# Nanobody mutations against Pnap_0466

Target, the UPF0225 protein Pnap_0466 from Polaromonas naphthalenivorans: MTTPCPCGRTSANSAKPAKTQPLPFFACCGPYLNESVPAPDAHALMRSRYSAFVLQRADYLLATWHASTRPAALDFAPGAKWLGLDVRSHRVLDADHAEVEFVARCREAGRATRLHERSRFVRESERWFYVDGDQF

Starting nanobody (both chains numbered sequentially): QVQLVESGGGLVQAGGSLRLSCAASGFTGPIDIMGWYRQAPGKQRELVAAITSGGSTNYADFVEGRFTISRGNAKNTVYLQMNSLSVEDTAVYYCATGTRGFGFVLIRYWGQGTQVTVSS

Predicted complex (target, then binder):
């Protein structure tokens, strides 16, 4: 079964190369969430963390949070509907520091949330971690 | 970054009282909920009491009216008045905060804890 990845990443359509198609979860964020494959860069990590929010994977979110800013726990709202992710930029500052700017949308009980954040990421021990970010 | 500092723990005889305090810092926005958890050796951490920014309170059943949670006017300080203490209340008490992040996820932080020991 080729369930689309929650992060919305696309690739060229093999039957019509000028068009894009959604990547399936198993070929996008799945390895990071389910098979302990480390995300190769901050962009992939950020997308996998969005997918983890959609799939309510608190374990993955906490494990990929840098220890200096890691919360103790996350409680997900019942009935939250994630509406999508739009990655605006990926800026590599050096080998161990990067930023990813994105917009994410969610709705719960008629209330909408739009998050526009420039998130900071650090690489330690060959793994990328989310630190914090600036919200707009 | 985020820092929660508890104080007011200590040794007290059964039937006695203690007042716990917690100061929170490093938050960039309002703290939606503050509260106290406790953990006795070999047991899971459990909620004691919580209070929202609007003043609504929630107490665990075992509190049975003995504890009162309150929040300072500055909104980043929370207190727990503990009366009629028993040996069953012996635990490390942790200050806790909750802030709503995107997607209405409640993001929780805990402090380092303060020991409360009730002797018979």
């Amino acid at each position: 079964m080729t369930t689309p990845c929650p992060c919305g990443r696309t690739s060229a359509n093999s039957a019509k190369p000028a068009k894009t198609q959604p990547l399936p979860f198993f070929a996008c964020c799945g390895p990071y969430l389910n098979e302990s494959v480390p995300a190769p860069d901050a962009h992939a990590l950020m997308r996998s963390r969005y997918s983890a929010f959609v799939l309510q994977r608190a374990d993955y979110l906490l494990a990929t949070w840098h220890a200096s800013t890691r919360p103790a726990a996350l409680d997900f709202a019942p009935g939250a509907k994630w509406l999508g992710l739009d990655v605006r930029s990926h800026r590599v500052l050096d080998a161990d520091h990067a930023e990813v700017e994105f917009v994410a949308r969610c709705r719960e009980a008629g209330r909408a949330t739009r998050l526009h954040e420039r998130s900071r990421f650090v690489r330690e021990s060959e793994r990328w971690f989310y630190v914090d970010g600036d919200q707009f | 970054q985020v820092q929660l500092v508890e104080s007011g723990g200590g040794l007290v005889q059964a039937g006695g009282s203690l007042r716990l305090s917690c100061a929170a810092s490093g938050f960039t926005g309002p703290i939606d909920i503050m509260g106290w958890y406790r953990q006795a050796p070999g047991k899971q951490r459990e909620l004691v009491a919580a209070i929202t920014s609007g003043g609504s309170t929630n107490y665990a059943d075992f509190v049975e009216g003995r504890f009162t949670i309150s929040r300072g006017n500055a909104k980043n300080t929370v207190y727990l008045q503990m009366n009629s203490l028993s040996v069953e209340d012996t635990a490390v008490y942790y200050c806790a905060t909750g802030t709503r992040g995107f997607g209405f996820v409640l993001i929780r932080y805990w402090g380092q804890g303060t020991q409360v020991t009730v002797s018979s």

All structures and outcomes here are computed predictions, not laboratory measurements.

## Phe102Ala + Phe104Tyr + Ile107Leu + Arg108Gln

These four CDR3 mutations lower predicted affinity, so the starting design remains the parent sequence. There, binder Phe102 sits against target Phe53, Trp82, Ala104 and Leu115, while binder Phe104 lies along target Arg107, Glu108 and Arg111 to Thr113. Binder Ile107 touches target Pro71 and Leu74, and binder Arg108 forms a salt bridge with target Asp75. The mutant cannot be placed reliably. Losing the ring at 102 or the charge at 108 could explain this.

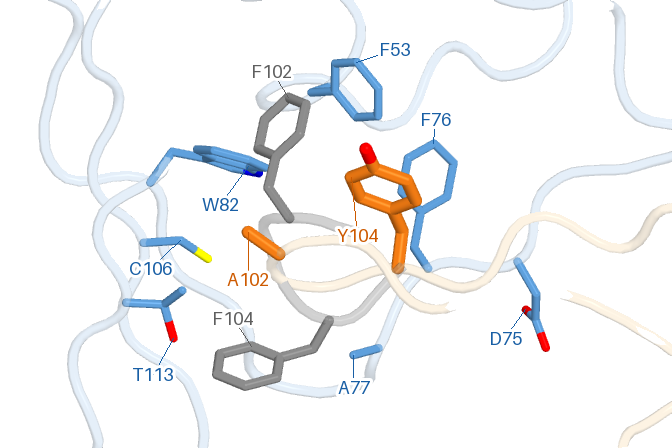
Phe104Tyr and Phe102Ala, with old side chains in gray, new ones in orange, and target residues including Phe53, Trp82 and Thr113 in blue. Each close-up shows one of several predicted models, with close polar atoms joined by dashes; the text counts only contacts that most of the models share.

## Arg108Gln

Alone, Arg108Gln gives a far poorer predicted binder and is dropped. Besides pairing with target Asp75, the arginine rests against target Ala73 and makes backbone hydrogen bonds with Ala72 and Ala73. Glutamine could offer the same backbone bonds, yet no dependable pose emerges, suggesting that arginine's charge or reach matters.

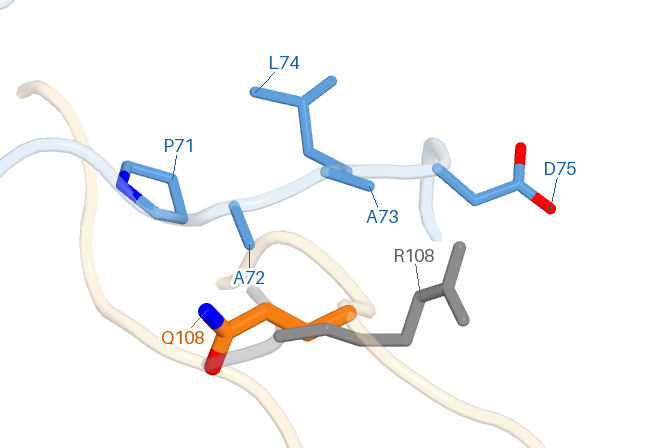
Arg108Gln beside target Pro71 to Asp75.

## Phe102Ile + Gly103Tyr + Val105Thr + Leu106Tyr

This CDR3 combination is expected to reduce affinity sharply, and the parent sequence stands. Originally, binder Gly103 only grazes the target, Val105 meets target Phe53, Leu74 and Phe76, and binder Leu106 pairs backbones with target Asp75. The mutant's placement is uncertain. Threonine may be too polar for that hydrophobic patch, and replacing glycine may restrict the loop.

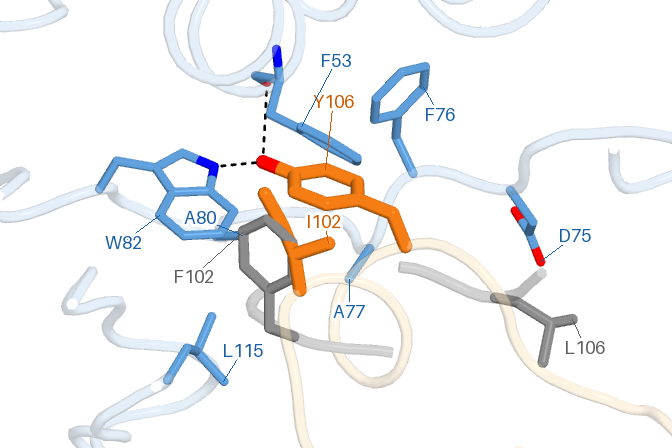
Phe102Ile and Leu106Tyr with target Phe53, Asp75, Trp82 and Leu115.

## Phe102Trp + Phe104Lys + Ile107Glu + Arg108Tyr

Predicted affinity is much lower with these mutations, and none is kept. They enlarge the binder's ring at 102, remove the salt bridge to target Asp75 and replace two hydrophobic side chains with charged ones. Glutamate seems ill suited to target Pro71 and Leu74, but without a trustworthy pose the cause stays open.

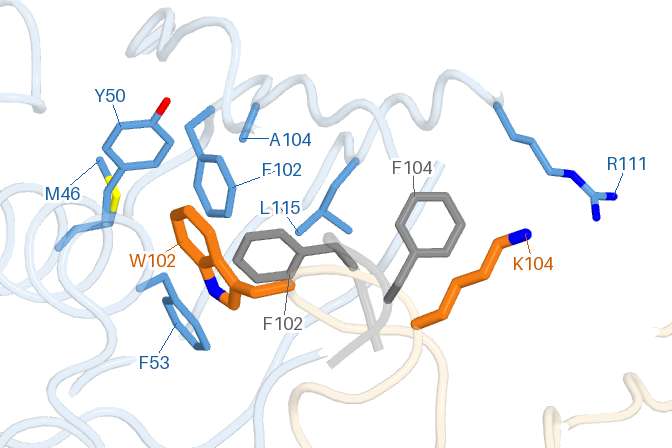
Phe102Trp and Phe104Lys with target Tyr50, Phe53, Arg111 and Leu115.

## Phe104Pro

Phe104Pro is expected to enhance affinity slightly and enters the parent sequence. Proline keeps contact with target Glu108 but trades the phenylalanine's other neighbors for target Ala80, Trp82 and Cys106, adding a backbone hydrogen bond with Ala77. Binder Arg100 gains a salt bridge with target Glu108, and the backbone of binder Gly101 bonds to target Gln135. The compact, rigid proline may favor a loop shape that fits more closely.

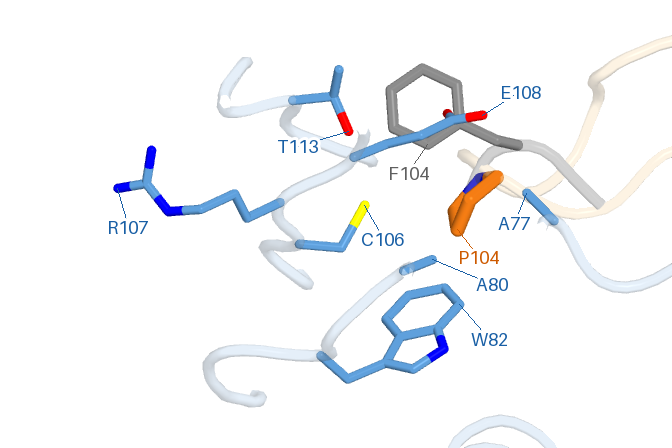
Phe104Pro among target Ala77, Ala80, Trp82, Cys106 and Glu108.

## Arg108Gly

With Arg108Gly, predicted affinity falls steeply, so arginine stays. Glycine removes the side chain that met target Ala73 and Asp75, and no convincing complex forms. As with glutamine, the capacity for backbone bonding alone appears insufficient.

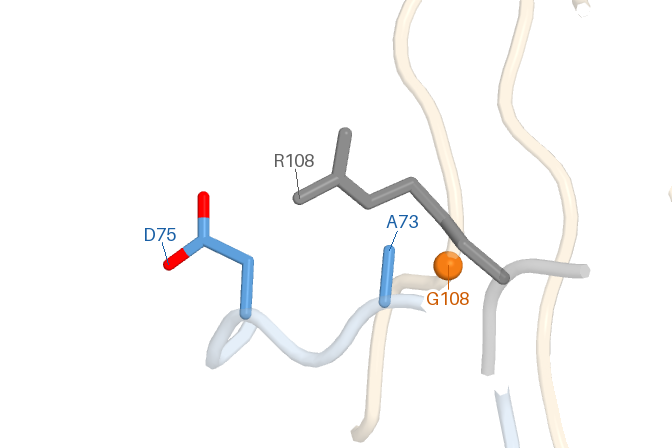
Arg108Gly with target Ala73 and Asp75.

## Ile31Val + Gly101Leu + Pro104Ala

This triple mutant is a better predicted binder and becomes the parent sequence. Binder residue 31, in CDR1, has no stable contact in either form. Leu101 gives up the bond to target Gln135 and brushes target Phe53 and Leu115, while binder Ala104 leaves the proline's contacts for target Phe76.

The pose shifts. Binder Gly103, Val105 and Ile107 now pair backbones with target Ala77, Asp75 and Ala72/Ala73, respectively, although Val105 loses its hydrophobic contacts. Binder Arg108 bonds to the backbone of target Thr69, and framework Tyr37 to target Asp75. This new alignment along the target strand may explain the gain, which cannot be assigned to one mutation.

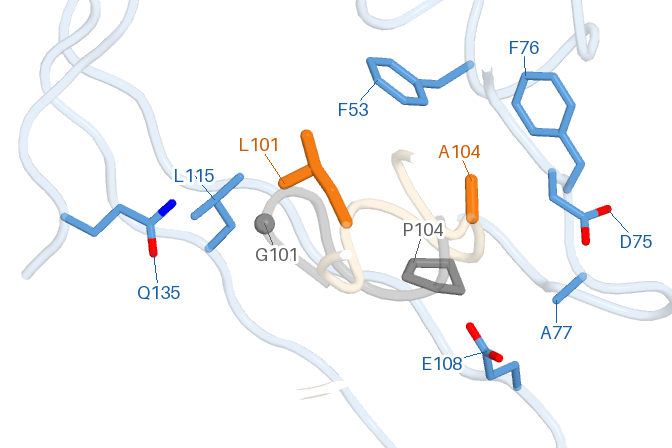
Pro104Ala and Gly101Leu with target Phe53, Phe76, Leu115 and Gln135.

## Phe102Tyr + Ala104Thr + Ile107Asn + Arg108Ile

Together these mutations are expected to reduce affinity greatly, and they are discarded. In the parent sequence, binder Phe102 nestles among target Tyr50, Phe53, Trp82, Phe102, Ala104 and Leu115, where a hydroxyl may be costly to bury. Binder positions 104 and 107 also turn polar, and isoleucine at 108 has no side-chain donor for target Thr69. The mutant's own contacts are unresolved.

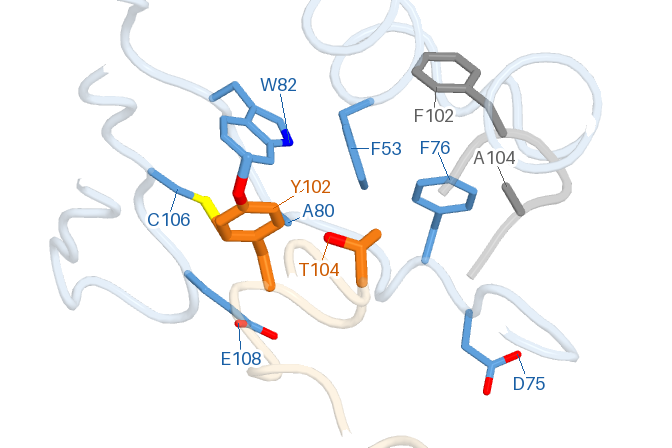
Phe102Tyr and Ala104Thr near target Phe53, Phe76 and Trp82, with the old binder overlaid on the new pose.

## Phe102Leu + Gly103Tyr + Leu106Ile + Arg108Val

A far poorer predicted binder results from this set, leaving the parent sequence unchanged. Beforehand, binder Leu106 lies against target Trp65, Pro71 and Leu74, and binder Gly103 bonds with target Ala77. Afterward, no pose is reliable. All the replacements have substantial nonpolar surface, so hydrophobicity alone seems unable to substitute for shape and hydrogen bonding.

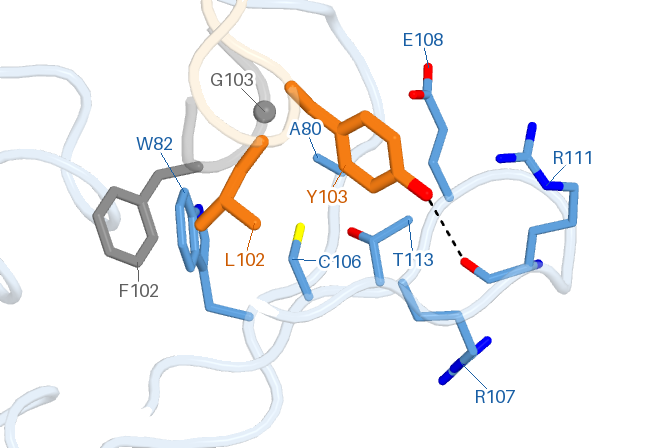
Gly103Tyr and Phe102Leu with target Ala80, Trp82, Cys106 and Glu108.

## Pro30Glu + Thr99Ile + Val105Tyr

Predicted affinity is lower for this trio, which is set aside. Binder positions 30 (CDR1) and 99 (CDR3) make no lasting contact before or after. Tyr105 keeps the backbone bond with target Asp75 and adds contact with target Ala77. Binder Leu47 also reaches target Asp75, and binder Asn58 reaches target Phe76 and Pro78. These added contacts do not explain the decline.

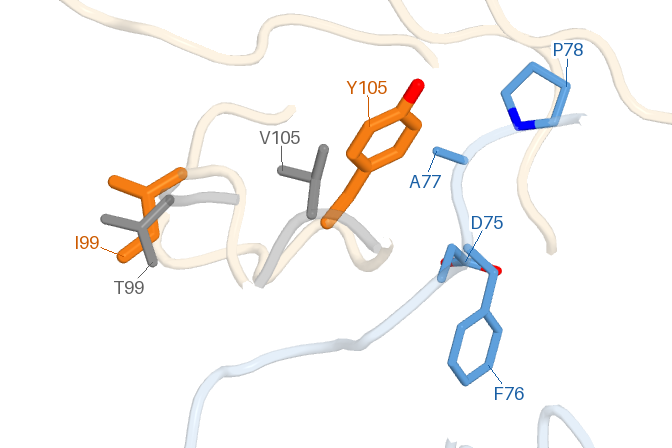
Val105Tyr and Thr99Ile with target Asp75 to Pro78.

## Ser53Lys + Ser56Thr + Gly98Leu + Val105Tyr

Predicted affinity is higher for this combination, and all four mutations join the parent sequence. Binder positions 53 and 56 (CDR2) and 98 (CDR3) remain without consistent target contacts. Tyr105 preserves the backbone bond with target Asp75, and binder Ile107 gains contact with target Leu74. An indirect effect on loop shape is possible. Val105Tyr also appears in the preceding mutant, so its own contribution is unclear.

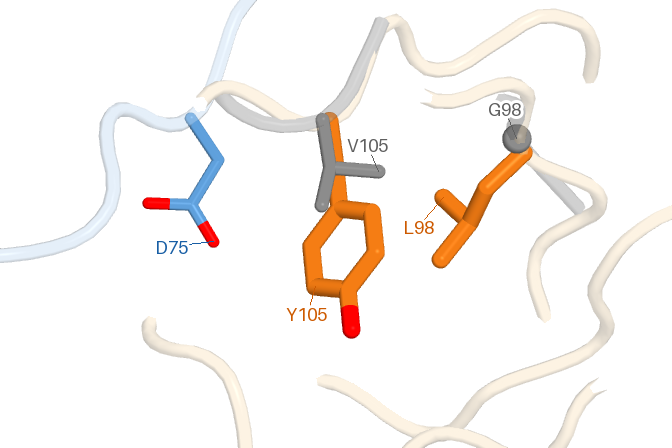
Val105Tyr and Gly98Leu with target Asp75.

## Arg100Trp + Phe102Leu + Gly103Ile + Arg108Met

This mutant is a much poorer predicted binder and is not retained. It removes the arginines that engage target Glu108 and Thr69, the ring beside target Phe53 and Trp82, and the glycine paired with target Ala77. Any of these losses could account for the lack of a credible pose.

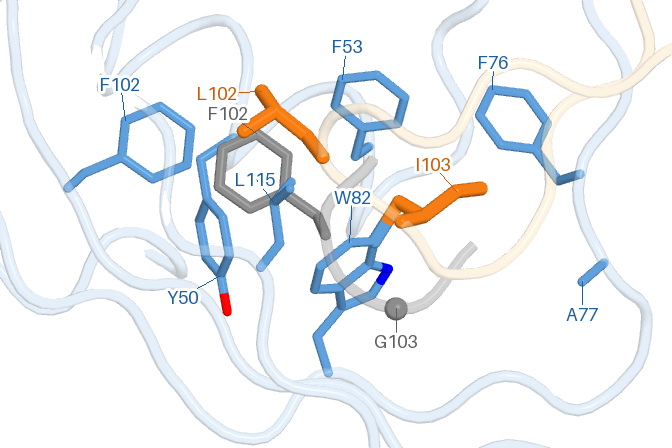
Phe102Leu and Gly103Ile near target Phe53, Ala77 and Trp82, with the old binder overlaid on the new pose.

## Ala104Tyr

Ala104Tyr is expected to reduce affinity substantially, so alanine stays. Where alanine touches only target Phe76, tyrosine also contacts target Phe53 and Trp82, hydrogen bonding to both (Phe53 through its backbone). However, binder Phe102 moves from target Phe53 and Phe102 toward target Arg105, Cys106 and Thr113, and binder Arg108 releases target Thr69. The added ring appears to compete with binder Phe102 for space.

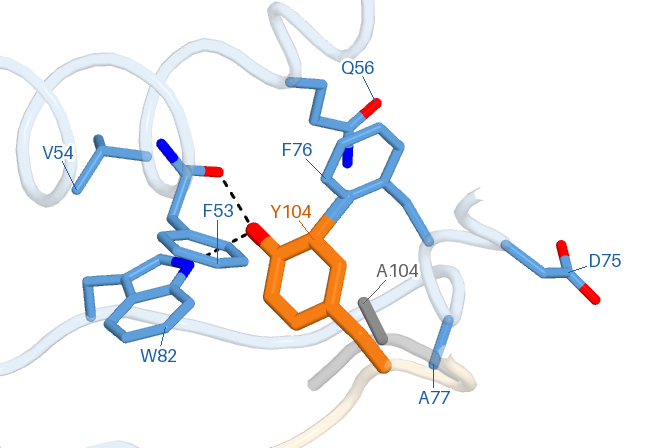
Ala104Tyr among target Phe53, Phe76 and Trp82.

## Ile107Leu

Ile107Leu gives much lower predicted affinity and is dropped. Leucine retains the backbone bonds with target Ala72 and Ala73 but loses target Leu74, while binder Phe102 loses target Phe102. New contacts, including a salt bridge from binder Arg45 to target Asp75, apparently fail to compensate. Isoleucine's branching near the backbone may better suit strand pairing.

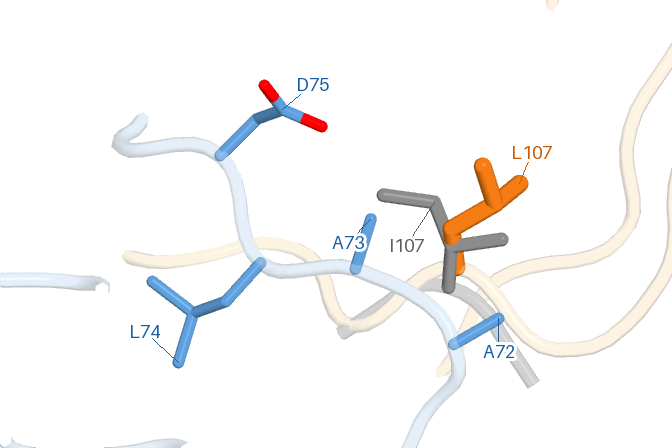
Ile107Leu beside target Ala72 to Asp75.

## Arg100His + Phe102Trp + Ile107Met + Arg108Gln

These mutations make a far poorer predicted binder, and the parent sequence holds. Binder His100 offers target Glu108 a hydrogen bond in place of a salt bridge. Trp102 stays against target Phe53 and Trp82 but exchanges target Phe102 for Arg105 and Cys106. Binder Met107 loses target Leu74, and binder Gln108 loses target Thr69, only skimming Pro71. Several poorer fits probably outweigh the contacts gained along target Leu74, Asp75 and Ala77.

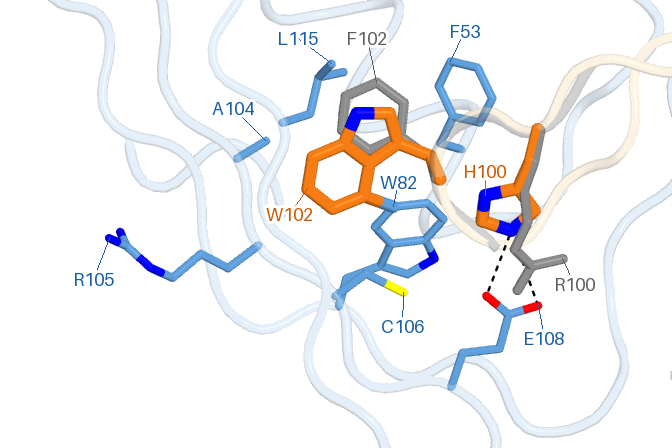
Phe102Trp and Arg100His with target Phe53, Trp82, Cys106 and Glu108.

## The resulting design and what the target favors

The best design, a far better predicted binder than the start, carries Ile31Val + Ser53Lys + Ser56Thr + Gly98Leu + Gly101Leu + Phe104Ala + Val105Tyr.

Final sequence: QVQLVESGGGLVQAGGSLRLSCAASGFTGPVDIMGWYRQAPGKQRELVAAITKGGTTNYADFVEGRFTISRGNAKNTVYLQMNSLSVEDTAVYYCATLTRLFGAYLIRYWGQGTQVTVSS

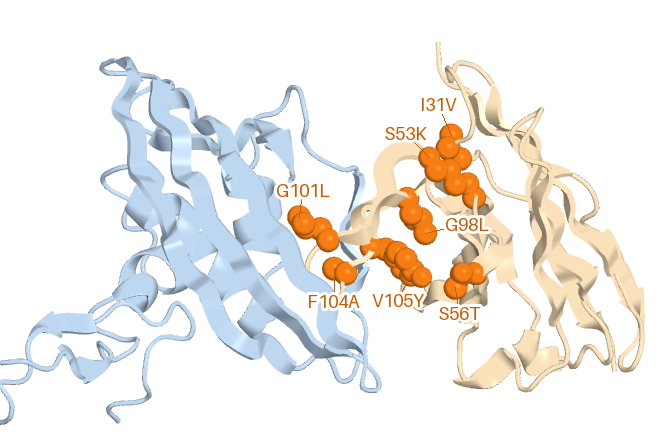
The whole final complex, with the target in pale blue, the binder in pale orange and side chains that differ from the start as orange spheres.

The predictions favor a CDR3 whose backbone pairs with target Ala72 to Ala77 through binder positions 103, 105 and 107. Nonpolar side chains complete the fit: binder Phe102 among target Phe53, Trp82, Phe102 and Leu115, binder Leu101 against target Phe53, and binder Leu106 against target Trp65, Pro71 and Leu74. Binder Tyr37, Arg100 and Arg108 supply polar links to target Asp75, Glu108 and Thr69, respectively.

Single mutations most clearly support a compact residue at binder position 104, isoleucine over leucine at 107, and arginine at 108, although the last is tested alone only before the pose shifts. Keeping binder Arg100, Phe102, Gly103 and Leu106 also looks favorable, with evidence only from combined mutations. The predictions disfavor crowding the loop at 103 or 104, removing its arginines, and adding contacts at the expense of binder Phe102's fit.